The target is a class I SAM-dependent methyltransferase.

Target sequence: MHSVIPPDWNEANRAMWDERVPLHAAGAFYDLPGFRAGADPLRDFERAEVGDVTGRTLLHLQCHMGLDTLSWARHGAARVVGLDFSEPAVETARSLAADLGFGPDRAAFVAADVYDAAQAVPDPSYDIVYTGVGALCWLPDIRRWAETAASLVAPGGFLYLAEFHPITEALDDETGSRIVRDYFDRDAQVYDIPGTYGSDTADTVSNRSVEWQHPIGEVVTALAAAGLRIEFLREHDVSLFRRFESFEKRDGYFRFPTGRPRVPLMYSLRAGKDRPMARPTD

Starting minibinder sequence: MKSYSVKVGNITITFPTDDEFGYMNYYLKRKVRRLQNEKDGNIEERIEELKKLKEKAIKKLKNAKNDDDFIFYASIIIFISALLKAYES

Predicted starting complex, target first:
Amino acid sequence: MHSVIPPDWNEANRAMWDERVPLHAAGAFYDLPGFRAGADPLRDFERAEVGDVTGRTLLHLQCHMGLDTLSWARHGAARVVGLDFSEPAVETARSLAADLGFGPDRAAFVAADVYDAAQAVPDPSYDIVYTGVGALCWLPDIRRWAETAASLVAPGGFLYLAEFHPITEALDDETGSRIVRDYFDRDAQVYDIPGTYGSDTADTVSNRSVEWQHPIGEVVTALAAAGLRIEFLREHDVSLFRRFESFEKRDGYFRFPTGRPRVPLMYSLRAGKDRPMARPTD
Amino acid sequence: MKSYSVKVGNITITFPTDDEFGYMNYYLKRKVRRLQNEKDGNIEERIEELKKLKEKAIKKLKNAKNDDDFIFYASIIIFISALLKAYES
Repeated sequence: MHSVIPPDWNEANRAMWDERVPLHAAGAFYDLPGFRAGADPLRDFERAEVGDVTGRTLLHLQCHMGLDTLSWARHGAARVVGLDFSEPAVETARSLAADLGFGPDRAAFVAADVYDAAQAVPDPSYDIVYTGVGALCWLPDIRRWAETAASLVAPGGFLYLAEFHPITEALDDETGSRIVRDYFDRDAQVYDIPGTYGSDTADTVSNRSVEWQHPIGEVVTALAAAGLRIEFLREHDVSLFRRFESFEKRDGYFRFPTGRPRVPLMYSLRAGKDRPMARPTD
Repeated sequence: MKSYSVKVGNITITFPTDDEFGYMNYYLKRKVRRLQNEKDGNIEERIEELKKLKEKAIKKLKNAKNDDDFIFYASIIIFISALLKAYES
């Protein structure tokens, strides 16, 4: 690996996200009132693939405002912990938890970088380490992320990840049918773009952000090298947004028009940590 | 039924709200990111390409045949207009 990491990347990303939290909380995209009324933001494939969380502990890395984190608590997780580097996001998550009647023993939120998670979170390990969609692009070092995340998986537990598929970044934006960019471009992508999701006219001042693309093989290899056993890797022909102009919306997802050749648009994986062999009794 | 409204100058545009509406702007943000990478160091070329994208989106909005396409191209027009304002100030 050889890439230039802009020295201000972390502060730029933090400032950008900090400014946008109140906009997201007030906007329609996250629908906080609907969430408080019981709406479930988790995707059906995530619920199926994570499985029954009843009685289990769950750490949500890069949790933003904690909607997905608290949804796992509503699905029966005995304890959820959310981690995000944005202080305003964590404060919003704590407020939501209180509104839902979850005490700090049931739902806790920590402001920290994901790379510092092992030192920042209140528990040494969790039955489930969960990372939602759109998280890895904010991280320059996938190997360090995998080591950190794996260290927080309890024996017999697992890591779960769902993400947009990196192949889509190599394809033209209009149709998704031509290879027009290098899938293996490891360089930091630096942007300076005003606005945010669901707000086109917001006067934002922290507009610089830094993102990275992570080939799927590197993510899988990093998790395996960190000592996790890959239980499955699944590729999906649907997306959560209109990634290509040609997409159709059907059954709550975006996908290529019927009859068009497909490429994967998302992936999900689950990677387990085996229990140590029980040693003989004295 | 939930809805979402945005203002462009003195014009208010109202959309149906759902989780995917926010991601319509994400498509355009990714296109702008790539334009920045391809035209690095030449702000005038970026502005001209954004104006071309806006003109294309206006034509497609005029010919939109369903609500999803209408919302998509309206989002593009709104976002490009805000970005052009930011670059030209």

All structures and binding effects described here are computed predictions, not experimental findings.

## Step 1: helices 1 and 2

Where does the E20→V, K56→Q variant land relative to the starting design? Below it in predicted binding, so the start remains the working design. Each replacement removes a charge from the binder, but neither version can be placed reliably on the target, so contacts cannot explain the decline.

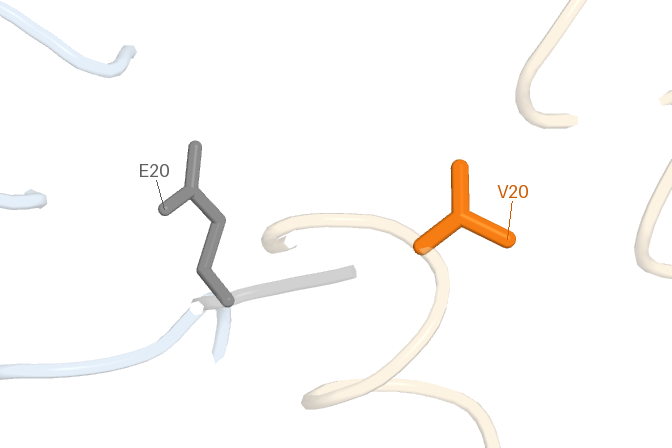
E20→V, with the old binder laid onto the new pose, the old side chain gray and the new one orange; target residues, blue elsewhere, are too distant to draw. Throughout, dashed lines are the polar contacts of just the one model drawn; some don't hold up in repeat predictions, and the text doesn't count them.

## Step 2: helices 1 and 3

Is the Y23→W, R30→E, R34→Y, I78→A variant predicted to bind worse than the working design? Yes, and it is set aside. The binder loses positive charge and gains aromatic bulk, but again there is no dependable interface to interpret, before or after.

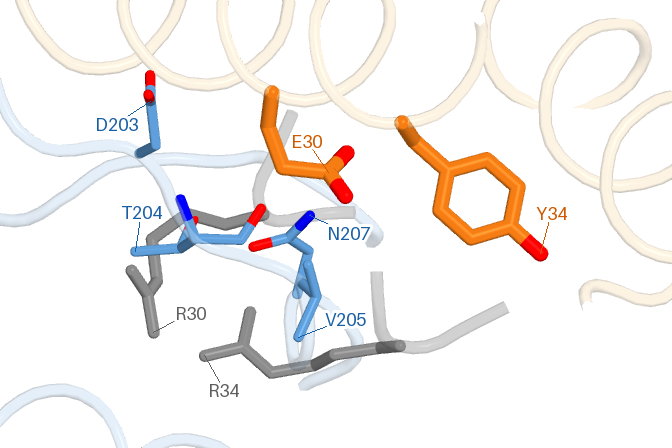
R30→E and R34→Y with target D203, T204, V205 and N207, the old binder laid onto the new pose.

## Step 3: positions 17 and 33

Should I expect T17→A with R33→W to boost binding? Yes, a boost is predicted, and this becomes the working design. The binder now takes a defined position. Its loop residue A17 rests against target A28, while W33 in helix 1 lies against target Q189 and Y191 and hydrogen-bonds to the backbone of V190. Tryptophan's broad ring and hydrogen-bond donor plausibly suit that site, though either replacement could be responsible.

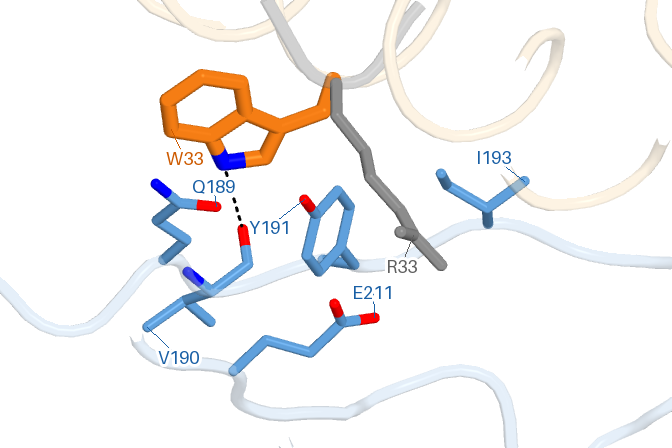
R33→W with target Q189, V190, Y191, I193 and E211.

## Step 4: positions 25 and 27

Where does the N25→V, Y27→S variant land relative to the working design? Far below it in predicted binding, so it is dropped. Beforehand, binder N25 touches target Y197, and binder Y27 lies against target D173, F241 and R243. Afterward, the placement is uncertain. Serine probably cannot cover the surface a tyrosine ring does, although the valine may also contribute.

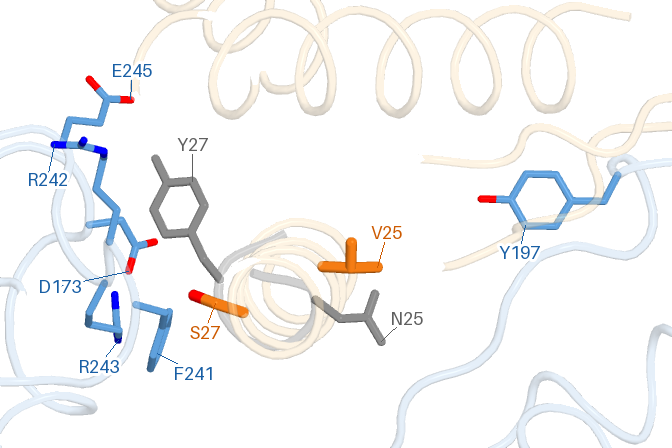
Y27→S and N25→V with target D173, Y197, F241 and R243.

## Step 5: positions 19 and 29

Is the D19→Y, K29→L variant predicted to bind worse than the working design? Yes, far worse, and neither replacement stays. Binder D19 forms a salt bridge with target R43, while binder K29 pairs with target E211 and leans on Y191. Uncharged side chains can make neither salt bridge, which may be why the variant finds no clear binding position.

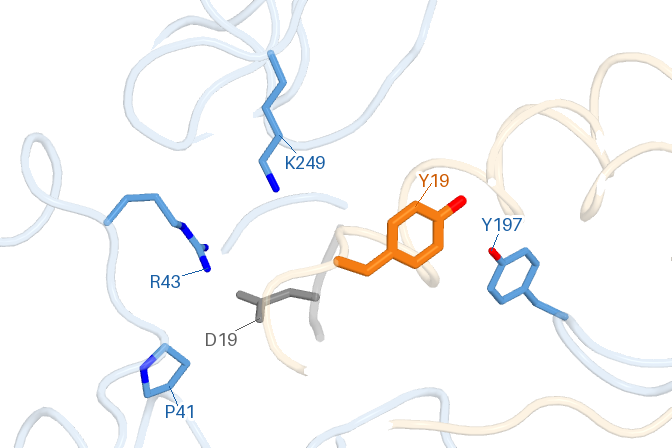
D19→Y with target P41, R43, Y197 and K249, the variant laid onto the earlier pose.

## Step 6: positions 34 and 83

Should I expect R34→N with L83→K to boost binding? No, expect a steep decline, so the working design stands. Binder R34 forms a salt bridge with target D173, despite the target's positive R181 nearby, and binder L83 in helix 3 touches target P194. The variant has no reliable placement. Losing the charge pair or putting a charge on a nonpolar contact could each account for this.

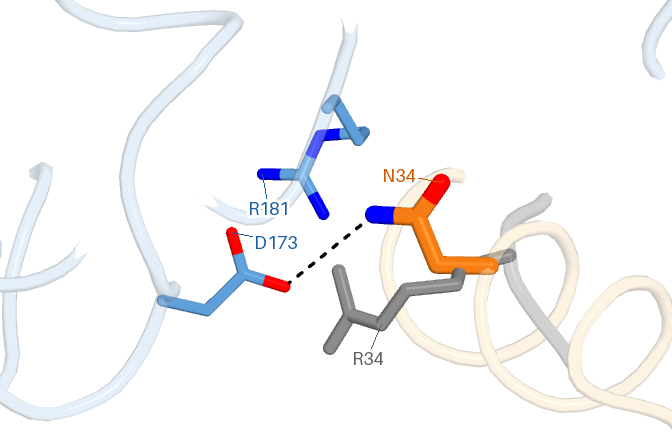
R34→N with target D173 and R181.

## Step 7: position 29

Where does the K29→Y variant land relative to the working design? Below it in predicted binding, so lysine stays. Binder K29 offers a flexible hydrocarbon stem to target Y191 and a positive tip to target E211. With tyrosine, the binding position becomes uncertain. Like leucine earlier, tyrosine lacks the charge, suggesting that a hydrophobic surface alone is not enough here.

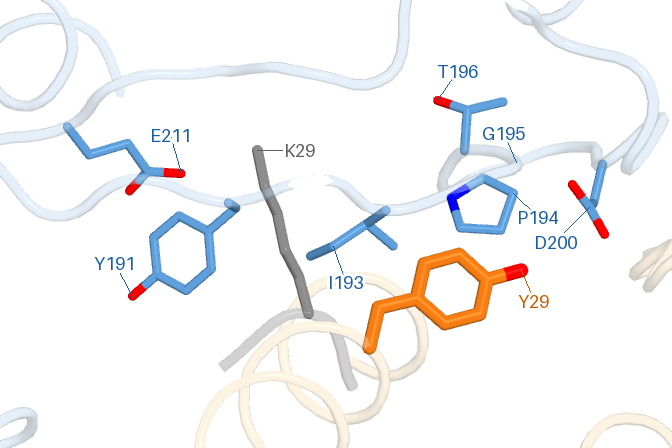
K29→Y with target Y191, I193, P194 and E211.

## Step 8: positions 2 and 21

Is the K2→E, F21→S variant predicted to bind worse than the working design? Yes, much worse, and it is discarded. K2, in the binder's first strand, hydrogen-bonds to the backbone of target A26 and touches P33. Binder F21 has no consistent target partner, and the variant has no settled placement. Glutamate cannot donate lysine's hydrogen bond, and F21 might support the binder's own fold, but both explanations are inferences.

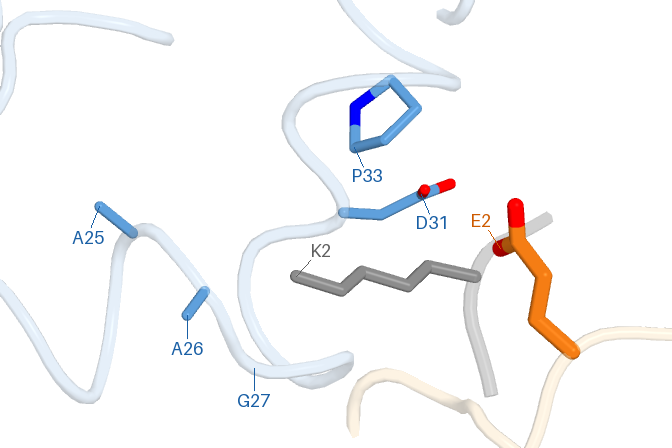
K2→E with target A25, A26, G27, D31 and P33.

## Step 9: position 31

Should I expect K31→Y to boost binding? No, a large decline is predicted, and lysine is retained. Binder K31, in helix 1, forms a salt bridge with target D173, and this replacement alone leaves the complex poorly defined. A rigid, neutral ring probably suits that acidic spot less well than a flexible, positive chain.

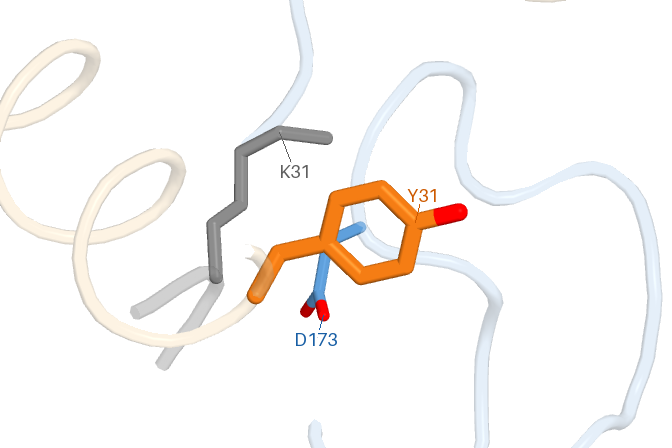
K31→Y with target D173.

## Step 10: positions 20 and 21

Where does the E20→R, F21→N variant land relative to the working design? Far below it in predicted binding, so neither replacement is kept. Binder E20 sits against target K249 and F254, forming a salt bridge with the lysine, whereas the variant cannot be placed with confidence. Arginine might repel K249. Binder F21 has no lasting target contact, but this is another decline that involves making it polar, so it may matter too.

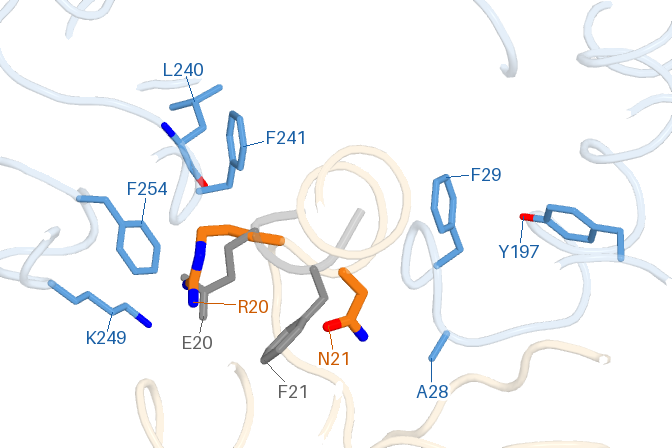
E20→R and F21→N with target A28, Y197, F241, K249 and F254.

## Step 11: positions 18 and 83

Is the D18→S, L83→V variant predicted to bind worse than the working design? No, better, and it becomes the working design. In the binder's loop, D18 only grazes target A28 and F29, whereas S18 makes a backbone-to-backbone hydrogen bond with A28. Binder L83 rests on target P194, while the shorter V83 just brushes I193 and P194.

Elsewhere, binder Y4 gains contact with target G27, binder A17 meets target D31, and binder D19 bonds backbone to backbone with target F29. The loop seems to settle more closely, though the two replacements' effects cannot be separated.

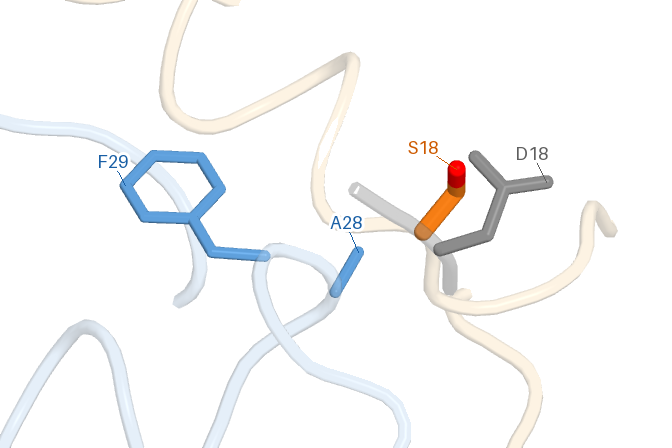
D18→S with target A28 and F29.

## Step 12: positions 34 and 79

Should I expect R34→H with F79→Q to boost binding? No, expect a sharp decline, and both are left behind. Binder R34 now forms salt bridges with target E169 and D173, close to the positive R181 and R243. Binder F79, in helix 3, lies against target Y197. The variant lacks a dependable position, perhaps because mostly neutral histidine forfeits the charge pairs, or because glutamine gives up aromatic packing.

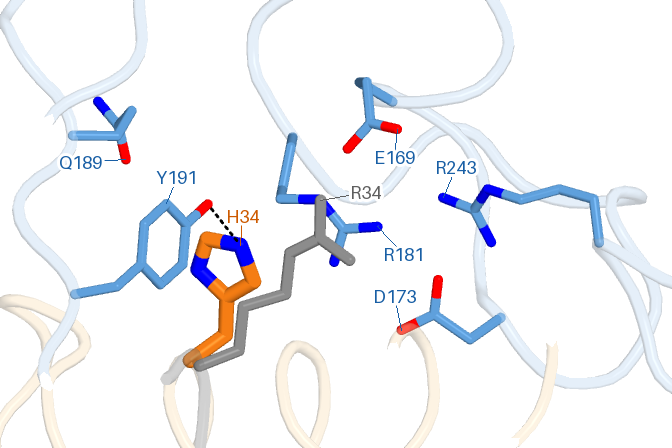
R34→H with target E169, D173, R181 and R243.

## Step 13: positions 31 and 87

Where does the K31→A, Y87→F variant land relative to the working design? Below it in predicted binding, so it is not adopted. Binder A31 touches target D173 but lacks lysine's salt bridge. Binder Y87 rests on target P194, while F87 finds no regular partner. The whole binder also sits differently, making the decline hard to assign to either local loss.

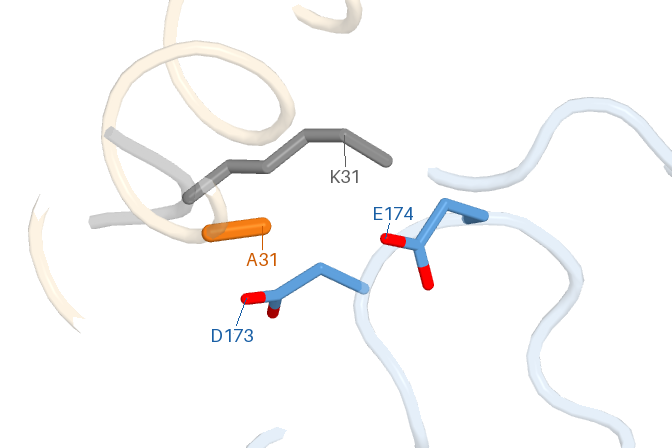
K31→A with target D173 and E174.

## Step 14: positions 4 and 34

Is the Y4→F, R34→H variant predicted to bind worse than the working design? Yes, far worse, and the working design is unchanged. Binder Y4 lies against target G27, A28 and G198 and hydrogen-bonds to the G198 backbone. Phenylalanine lacks its hydroxyl, and histidine is unlikely to preserve R34's salt bridges with target E169 and D173. No clear placement remains. Every variant without R34 has declined, which points to the arginine, but none changes it alone.

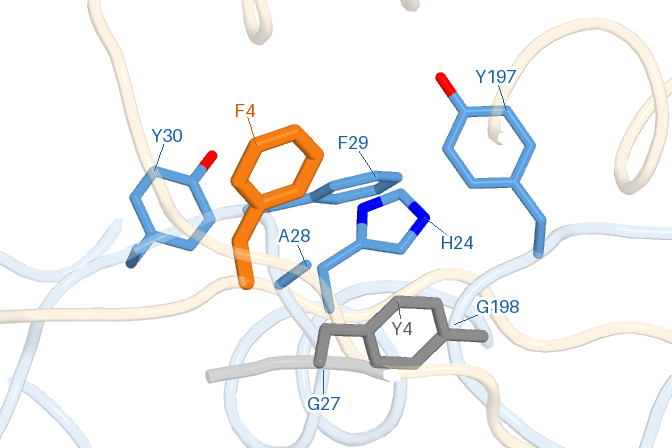
Y4→F with target G27, A28, Y197 and G198, the variant laid onto the earlier pose.

## Step 15: position 26

Should I expect Y26→H to boost binding? Yes, a boost is predicted, and the replacement is carried forward. From helix 1, both side chains lie against target W138 and E211, but histidine adds a hydrogen bond to E211. The smaller ring probably positions its donor better for that acid. Meanwhile, binder K31 trades its salt bridge with target D173 for simple packing, so that charge pair appears dispensable here.

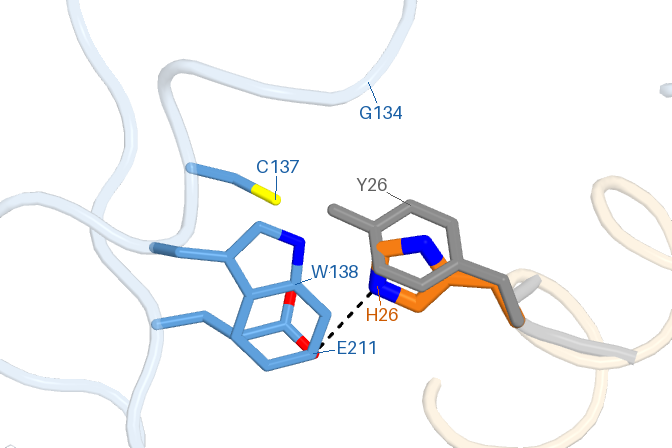
Y26→H with target G134, C137, W138 and E211.

## Step 16: positions 2, 19, 25 and 86

Where does the K2→A, D19→E, N25→M, A86→W variant land relative to the working design? Above it in predicted binding, and all four are kept, though none can be credited alone.

Binder K2 by now only skims the target around A26 and P33, whereas A2 rests on P33 and hydrogen-bonds through its backbone to target D31. Binder E19 keeps the backbone bond with target F29 and adds Y30 contact and a salt bridge with R43, presumably through longer reach, although it nears the target's negative D68. Binder M25 lies against target T196 and Y197, giving up asparagine's hydrogen bonds to them and its F29 contact. Binder W86 meets target P194, as alanine does.

Elsewhere, binder Y27 swaps packing on target D173 for a hydrogen bond, binder K31 bonds to that residue's backbone, and binder R30 nears the positive target R243. Binder F15 and F21 lose contact with target Y197.

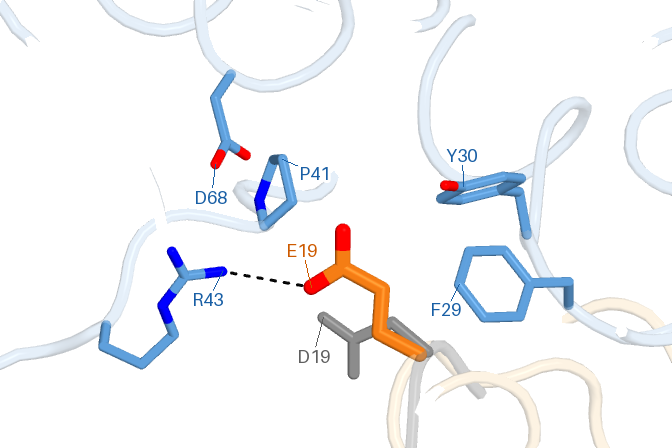
D19→E with target F29, Y30, P41, R43 and D68.

## What does this target want from a binder?

The step 16 design is the best overall, with a confidently modelled interface and far better predicted binding than the start.

Final sequence: MASYSVKVGNITITFPASEEFGYMMHYLKRKVWRLQNEKDGNIEERIEELKKLKEKAIKKLKNAKNDDDFIFYASIIIFISAVLKWYES

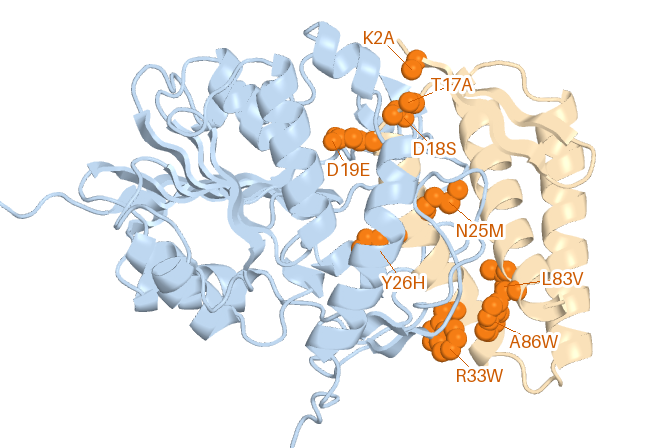
The final complex, with the target pale blue, the binder pale orange and side chains that differ from the start as orange spheres.

The predictions favor an interface carried by binder helix 1, with positive side chains facing the target's acids: K29 at E211, R30 at E169 and E211, and K31 and R34 at D173. They also favor an acid at binder position 19 for target R43, and a compact hydrogen-bonding ring at 26 for target W138 and E211.

Rings supply much of the packing, with binder Y23 and Y27 on target F241, binder W33 and F79 on target I193, and binder W86 on target P194. Small residues at binder positions 17 and 18 accompany backbone pairing with target A28 and F29.

The predictions most directly disfavor tyrosine at binder positions 29 and 31. Combined replacements also argue, less certainly, against removing R34, reversing the charge at 2 or 20, or exchanging the rings at 21, 27 and 79 for smaller polar side chains.